# Mutations in a nanobody designed against phosphoribosylaminoimidazolesuccinocarboxamide synthase

Target, phosphoribosylaminoimidazolesuccinocarboxamide synthase: MKLITEGKVKTVYQGDDAQQVIIEYHDKVTAGNGEMVDHPLGKGSLCCSISALIFETLAKEHIPTHYINMVGANKMICKKVEIVPLEVICRNRAAGSIVRETTLQEGYSLPHPIVEFFLKDDSKHDPLLTKDRVRLMGYDPEPFIEMTLRINDILRSVFYITGIDLVDFKIEFGYTAHGELLLADEISPDSMRLWKIGGDERFDKDLFRNDEGDIVPAYREILDRLQPLAIQ

Starting nanobody (numbered sequentially, like the target): ELQLVESGGGLVQAGGSLTVSCAASGFTFKSAFTGWSRQAPGKERELVAAILMLGLTYYADTVKGRFTISRDNAKNTLYLQMNSLKPEDTAMYYCAKASFEGSEPEEYWGQGTQVTVSG

Predicted structure:
């Protein structure tokens, strides 16, 4: 298969169809801008399966996504898109960079969800962008905000029925050759914060970042909790 | 004031069918996460079925294929159609709503409607 892009934990290949790609999920987890690395067996297939279930759920709720179907345990066929060079983060509670960069305490429940933009540029350490800066880069931020808030409403409800508080998540968008805006990349515990309702347990990559536990059983728990929705 | 009023419970023979309904005031079902929970004597309350804003549904494994959740947005009413009922389905059935508008998730419940399956 022809390589298009090699990321930290995924590889993108050109598909047999010119308008499709194959995304391979690896048994690899990274944090600290690549300074922390591990290779947990089965992590790639868990992230692939969780992302597929979430994309299927979002599609049933009329969110346009790049997802088409899985191939084997750790690969996805997706619509080919030109990735918008933005990380789009939705927050329901304060965690991560917002705690470091404001006076908010971890766990503070925001009065309403917020949507933030970060530049996808490792050499610049992915800086926060205002809406005006997003416009200066040539993108209208409002469609991203609107779709992200719709995604948040859906995912918050989905995780709530499984006993999980969706604290925040990161998504990416892309445009097809025909100009359609699609949700792209992945949606998995690598890019979300998922806290147990009524307890202290976390089911996301912070376990790895903070050396607090094994991510494979945690990600499997999330997959198991989401499976009843997939049978519908 | 937000209110959820269940109705339609009763006594039914095993294998039979029953529809329970929930009328809401103070909010609209189409803009909320809503569902049905049940509590049998001596058991904890369990989520039976739920419906998301745009119509995606969830069913507990114990009722999947037998129960159908639906809503009528014009009447602001939530329904649970229960088919092939078993004695194990005997419980108080509660209409529920979750709200994520405030700082914390809030759950609202009706008073419930009793479903008794004999047989």
């Amino acid at each position: 298969m022809k390589l298009i892009t090699e990321g930290k934990v995924k590889t993108v290949y050109q598909g047999d169809d010119a308008q499709q790609v194959i995304i391979e999920y690896h048994d690899k987890v990274t944090a600290g801008n690549g300074e922390m690395v591990d290779h947990p067996l089965g992590k790639g297939s868990l992230c692939c399966s969780i992302s597929a279930l979430i994309f299927e759920t979002l599609a049933k709720e009329h969110i346009p996504t790049h997802y088409i179907n899985m191939v084997g345990a750790n690969k996805m066929i997706c619509k080919k898109v030109e990735i918008v060079p933005l990380e789009v983060i939705c927050r329901n509670r304060a965690a991560g960079s917002i705690v470091r960069e404001t006076t908010l305490q971890e766990g503070y429940s925001l009065p309403h969800p917020i949507v933030e933009f970060f530049l996808k540029d490792d050499s610049k350490h992915d800086p926060l962008l205002t809406k005006d800066r997003v416009r200066l880069m040539g993108y209208d931020p409002e469609p991203f905000i609107e779709m992200t808030l719709r995604i948040n409403d859906i995912l918050r409800s989905v995780f709530y029925i499984t006993g999980i508080d969706l604290v925040d998540f990161k998504i990416e968008f892309g445009y097809t050759a025909h100009g359609e805006l699609l949700l792209a990349d992945e949606i998995s515990p690598d890019s979300m914060r998922l806290w147990k309702i009524g307890g202290d347990e976390r089911f996301d990559k912070d376990l790895f970042r903070n050396d607090e536990g094994d991510i494979v059983p945690a990600y499997r728990e999330i997959l198991d909790r989401l499976q009843p929705l997939a049978i519908q | 004031e937000l209110q959820l009023v269940e109705s339609g419970g009763g006594l039914v023979q095993a294998g039979g069918s029953l529809t329970v309904s929930c009328a809401a005031s103070g909010f609209t079902f189409k803009s909320a996460f809503t569902g049905w929970s049940r509590q049998a004597p001596g058991k904890e309350r369990e989520l039976v079925a739920a419906i998301l804003m745009l119509g995606l549904t969830y069913y507990a494994d114990t009722v999947k294929g037998r129960f159908t959740i639906s809503r009528d947005n014009a009447k602001n009413t939530l329904y649970l159609q229960m088919n092939s009922l078993k004695p194990e389905d005997t419980a108080m059935y509660y209409c529920a709503k979750a709200s994520f508008e405030g700082s914390e998730p809030e759950e609202y419940w009706g008073q419930g409607t009793q479903v008794t399956v004999s047989g």

All structures and binding effects described here are computational predictions, not measurements.

## Round 1: valine in place of Pro105

Valine in place of Pro105, in CDR3 of the starting design, seems favorable to predicted binding. The starting nanobody cannot be placed reliably on the target, whereas the mutant rests Val105 against target Tyr160. Valine may suit the aromatic ring, or removing proline may free the loop to adopt a better shape. The mutant becomes the reference, the best design so far, on which further mutations are made and judged.

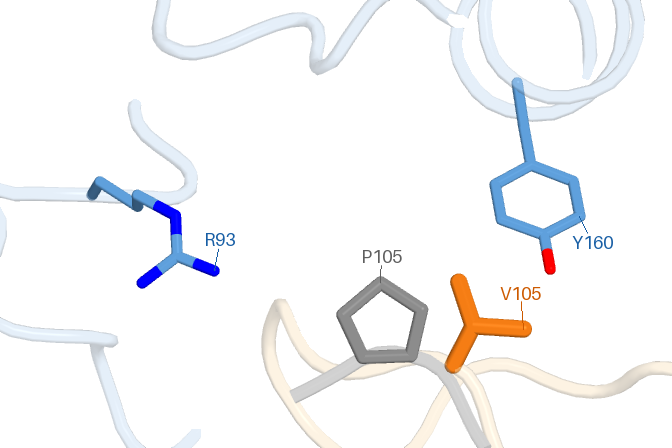
Valine (orange) in place of Pro105 (gray), with target Arg93 and Tyr160 (blue). These views use one predicted model apiece and draw its polar contacts as dashes; some don't hold up in repeat predictions, and the text doesn't count them.

## Round 2: isoleucine in place of Leu52 and serine in place of Gly55

Grafting isoleucine in place of Leu52 and serine in place of Gly55 onto the reference improves its modelled grip on the target. In CDR2, Gly55 only grazes target Glu61, while Ser55 hydrogen-bonds to it through both backbone and side chain. Ile52 keeps leucine's packing against target Val158 and Ile161 but not Ser157, and binder Ser103 gains contact with target Arg93. Pairing a hydroxyl with a carboxylate plausibly helps, although neither mutation is tested alone. Both are carried forward.

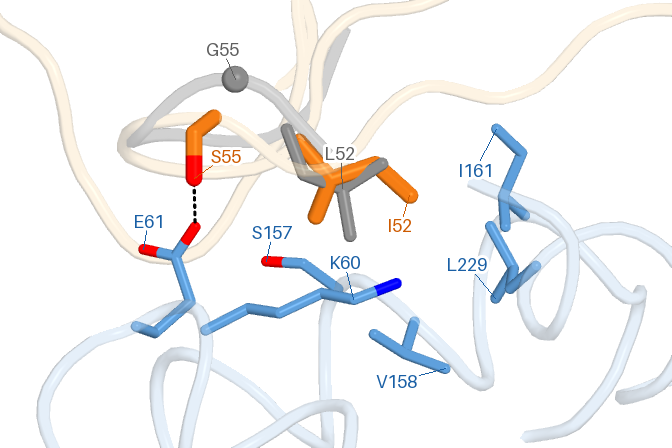
Isoleucine in place of Leu52 and serine in place of Gly55, with target Glu61, Ser157, Val158 and Ile161.

## Round 3: proline in place of Met53 and isoleucine in place of Leu56

With proline in place of Met53 and isoleucine in place of Leu56, both in CDR2, the binder is predicted to bind more loosely. Met53 lies against target Asp153 and Ile154, whereas Pro53 merely brushes Glu61. Ile56 retains leucine's contacts with target Thr57 and Glu61 but loses Lys60, and binder Leu54 stops packing against Glu61. Reduced packing or a more constrained loop could be responsible. The reference is unchanged.

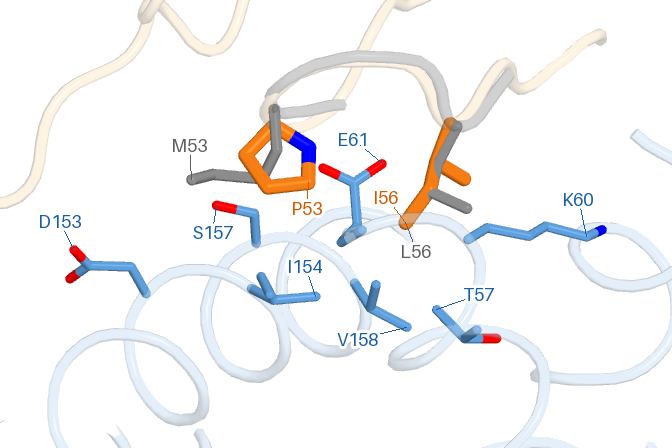
Proline in place of Met53 and isoleucine in place of Leu56, with target Thr57, Lys60, Glu61, Asp153 and Ile154.

## Round 4: glycine in place of Phe100 and glutamate in place of Val105

In the predictions, glycine in place of Phe100 with glutamate in place of Val105 appears to compromise binding severely. In the reference, Phe100 covers target Arg156, Ser157 and Tyr160, and Val105 also meets Tyr160. The mutant has no reliable binding geometry. Removing a ring and adding a charge probably strips CDR3 of its hydrophobic footing, though the share of each is unknown. Neither mutation is kept.

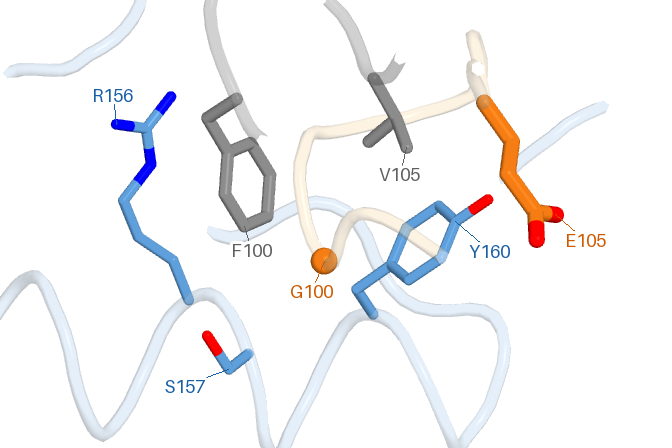
Glycine in place of Phe100 and glutamate in place of Val105, overlaid on the reference pose, with target Arg156, Ser157 and Tyr160.

## Round 5: arginine in place of Ser55

It seems that arginine in place of Ser55 is unfavorable to computed binding. The backbone hydrogen bond to target Glu61 survives, but the side-chain bond disappears and no salt bridge replaces it. Despite its complementary charge, arginine may be too long to engage this nearby carboxylate. Ser55 stays.

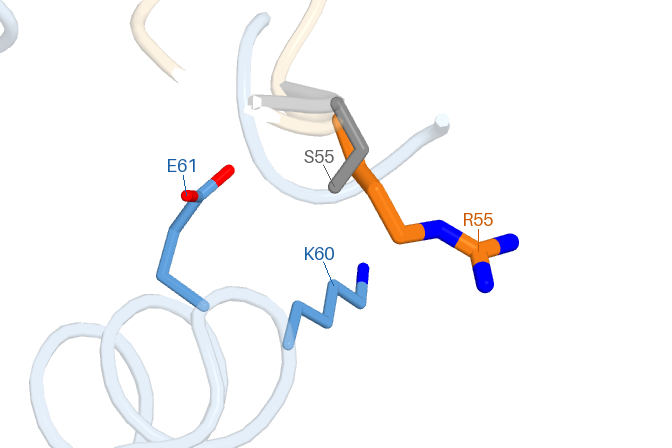
Arginine in place of Ser55, with target Lys60 and Glu61.

## Round 6: glutamine in place of Phe100

Introducing glutamine in place of Phe100 loosens the reference's predicted grip. Packing against target Arg156, Ser157 and Tyr160 gives way to glancing contact with Asp153, Arg156 and Ser157. Binder Ser103 also shifts from target Arg93 and Ser109 toward Leu110 and Arg156. A flexible amide is presumably a poor substitute for a broad nonpolar ring on this helix. Phe100 is retained.

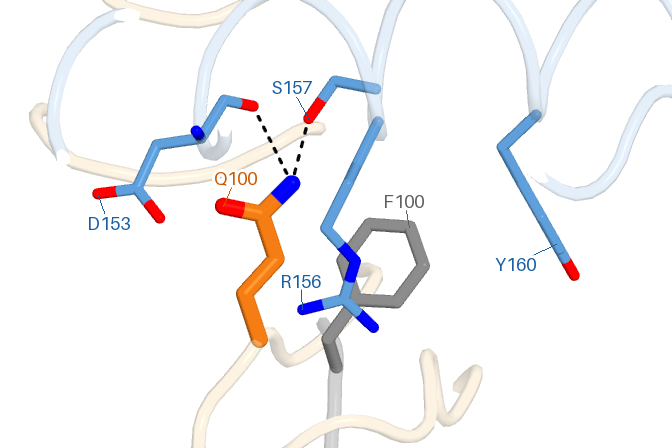
Glutamine in place of Phe100, with target Asp153, Arg156, Ser157 and Tyr160.

## Round 7: glycine in place of Ser103

With glycine in place of Ser103 in CDR3, the binder is expected to bind tighter. Serine contacts target Asn92, Arg93 and Ser109. Glycine uses its backbone to hydrogen-bond with target Ser109, Arg156 and the main chain of Leu110. Nearby, the backbones of binder Phe100 and Glu104 gain bonds to target Arg156 and Ser109, respectively, while binder Leu54 loses its packing against Glu61. Glycine's small size and flexibility probably let the loop settle closer to the target. This mutant becomes the reference.

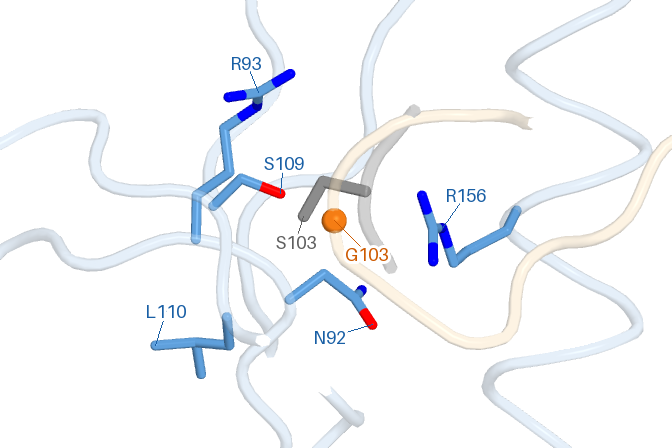
Glycine in place of Ser103, with target Asn92, Arg93, Ser109, Leu110 and Arg156.

## Round 8: leucine in place of Tyr58

As modelled, leucine in place of Tyr58 in CDR2 appears to compromise binding. Both side chains lie against target Ile161 and Leu229, so the contacts do not explain the difference. The larger ring may cover this hydrophobic patch more fully. The reference keeps Tyr58.

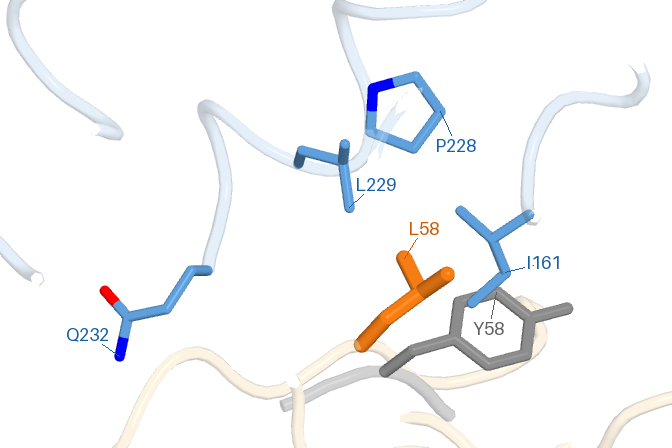
Leucine in place of Tyr58, with target Ile161, Pro228, Leu229 and Gln232.

## Round 9: isoleucine in place of Thr57

Isoleucine in place of the binder's Thr57 seems inconsequential for predicted binding. Either residue makes only marginal contact with target Gln232, suggesting that this CDR2 side chain contributes little to the interface. The mutation is not carried forward.

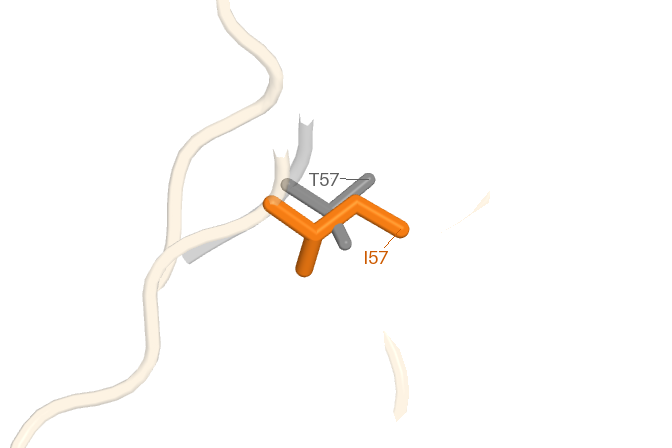
Isoleucine in place of binder Thr57, with no target residue close enough to be drawn.

## Round 10: isoleucine in place of Ser55 and threonine in place of Gly102

Grafting isoleucine in place of Ser55 and threonine in place of Gly102 onto the reference leaves its computed grip about the same. Ile55 keeps the backbone bond to target Glu61 but exchanges serine's side-chain bonds to Glu61 and the Lys60 backbone for packing against target His62. In CDR3, Thr102 preserves the backbone bond to target Arg156 and adds contact with Pro111. New packing may offset the lost hydrogen bonds. Neither mutation is adopted.

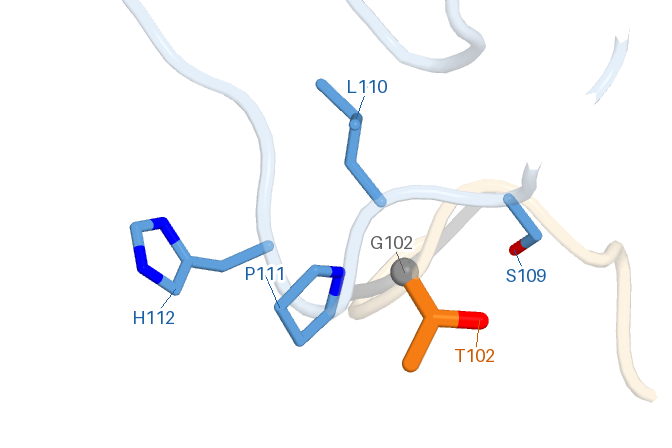
Threonine in place of Gly102, with target Ser109, Leu110, Pro111 and His112.

## Round 11: glycine in place of Met53 and aspartate in place of Glu104

After receiving glycine in place of Met53 and aspartate in place of Glu104, the binder is predicted to bind tighter. Gly53 gives up methionine's packing against target Asp153 and Ile154 and only skims Glu61. Asp104, like glutamate, forms a salt bridge with target Arg93 and contacts Ser109. Binder Ser55 loses its bond to the target Lys60 backbone. These contacts do not account for the gain, which might reflect a more relaxed CDR2 or a shorter, less mobile acid in CDR3. Both mutations enter the reference.

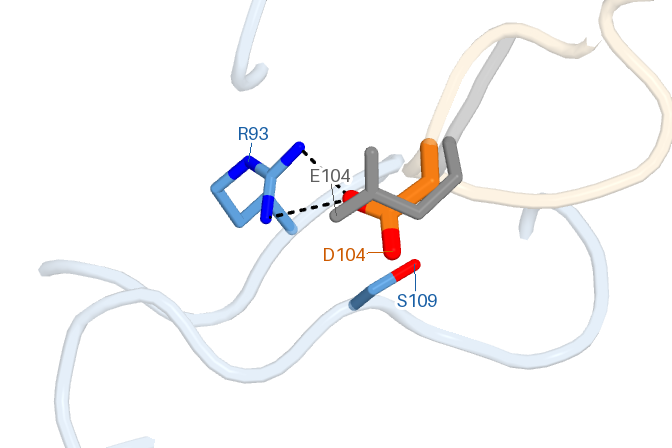
Aspartate in place of Glu104, with target Arg93 and Ser109.

## Round 12: isoleucine in place of Leu56 and tyrosine in place of Phe100

Isoleucine in place of Leu56 with tyrosine in place of Phe100 appears to compromise modelled binding. Ile56 loses contact with target Lys60, as in round 3, and also the backbone bond to Glu61. Tyr100 has the same packing partners as phenylalanine but lacks its backbone bond to target Arg156. Binder Tyr59 loses its bond to target Gln232, while Ser55 regains its bond to Lys60. Isoleucine's branching near the backbone may fit poorly, but this round cannot separate the mutations. Both are discarded.

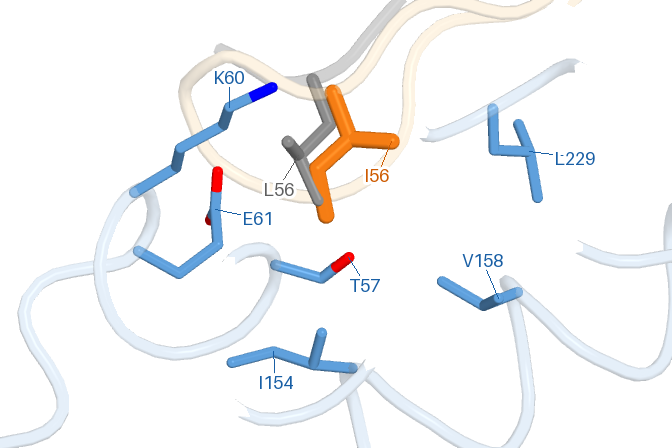
Isoleucine in place of Leu56, with target Thr57, Lys60, Glu61, Ile154, Val158 and Leu229.

## Round 13: tyrosine in place of Phe33 and glutamate in place of Leu54

It seems that tyrosine in place of Phe33 and glutamate in place of Leu54 together matter little to predicted binding. In CDR1, Tyr33 adds target Tyr160 to the existing contacts with Ser157 and Ile161. Glu54, like leucine, bonds to target Glu61 through its backbone, which may explain the tolerance. Again, binder Ser55 gains a bond to target Lys60 and Tyr59 loses its bond to Gln232. The reference stands.

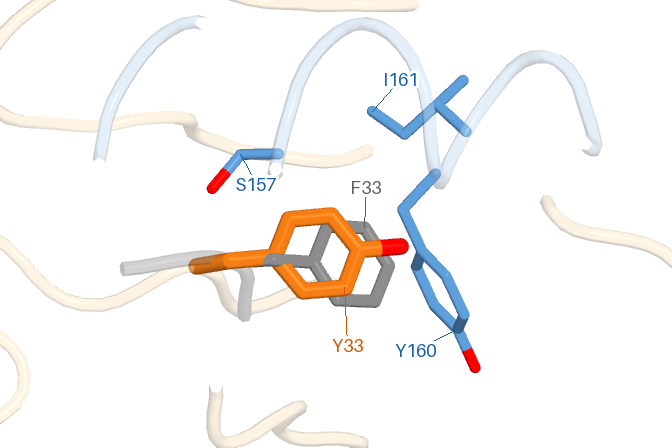
Tyrosine in place of Phe33, with target Ser157, Tyr160 and Ile161.

## Round 14: tyrosine in place of Phe100

Grafting only tyrosine in place of Phe100 onto the reference loosens its predicted grip. Tyr100 keeps the backbone bond to target Arg156 and the packing against Arg156 and Ser157. It gains a hydrogen bond to Ser157 but loses contact with Tyr160. Since that contact survives in round 12, a more general cost may be accommodating a hydroxyl at a site suited to a nonpolar ring. Phe100 remains.

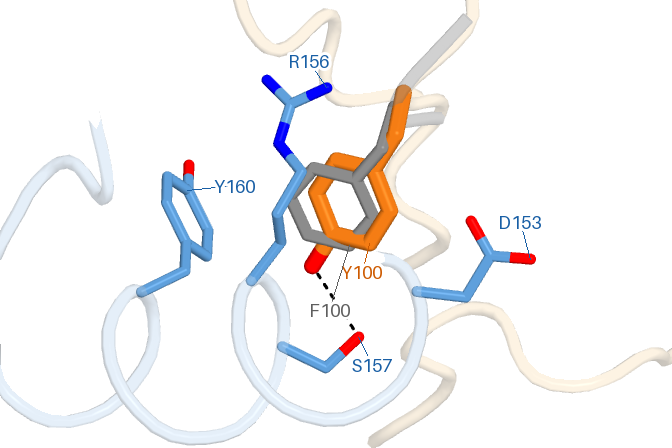
Tyrosine in place of Phe100, with target Asp153, Arg156, Ser157 and Tyr160.

## The final design and what the target favors

The best design is the round 11 reference, which carries Ile52, Gly53, Ser55, Gly103, Asp104 and Val105 and is predicted to bind far better than the start.

Final sequence: ELQLVESGGGLVQAGGSLTVSCAASGFTFKSAFTGWSRQAPGKERELVAAIIGLSLTYYADTVKGRFTISRDNAKNTLYLQMNSLKPEDTAMYYCAKASFEGGDVEEYWGQGTQVTVSG

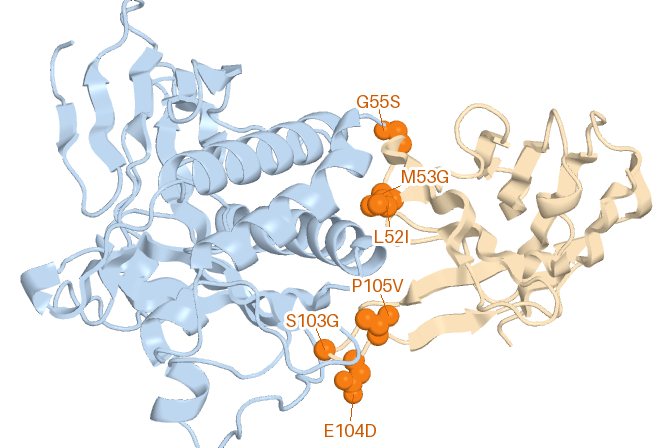
The final complex, with the target pale blue, the binder pale orange and side chains that differ from the start as orange spheres.

The predictions favor hydrophobic cover of the target helix spanning Arg156 to Ile161, supplied by binder Phe33, Leu47, Ile52, Tyr58, Phe100 and Val105, with Glu107 hydrogen-bonding to target Tyr160. Phenylalanine is preferred to glutamine or tyrosine at position 100, tyrosine to leucine at 58, and valine to proline at 105.

Around this patch, they favor close backbone contact and short polar side chains. In CDR3, glycine at 103 brings the main chain against target Ser109, Leu110 and Arg156, and an acid at 104 pairs with target Arg93. In CDR2, the backbone of residues 54 to 56 holds target Glu61, supported by serine at 55 and leucine at 56. Ile52 with Ser55, and Gly53 with Asp104, are shown to help only as pairs.

The predictions argue against arginine at 55, against isoleucine at 56 in either combination tried (with Pro53 or Tyr100), and most strongly against removing the ring at 100 while placing a negative charge at 105.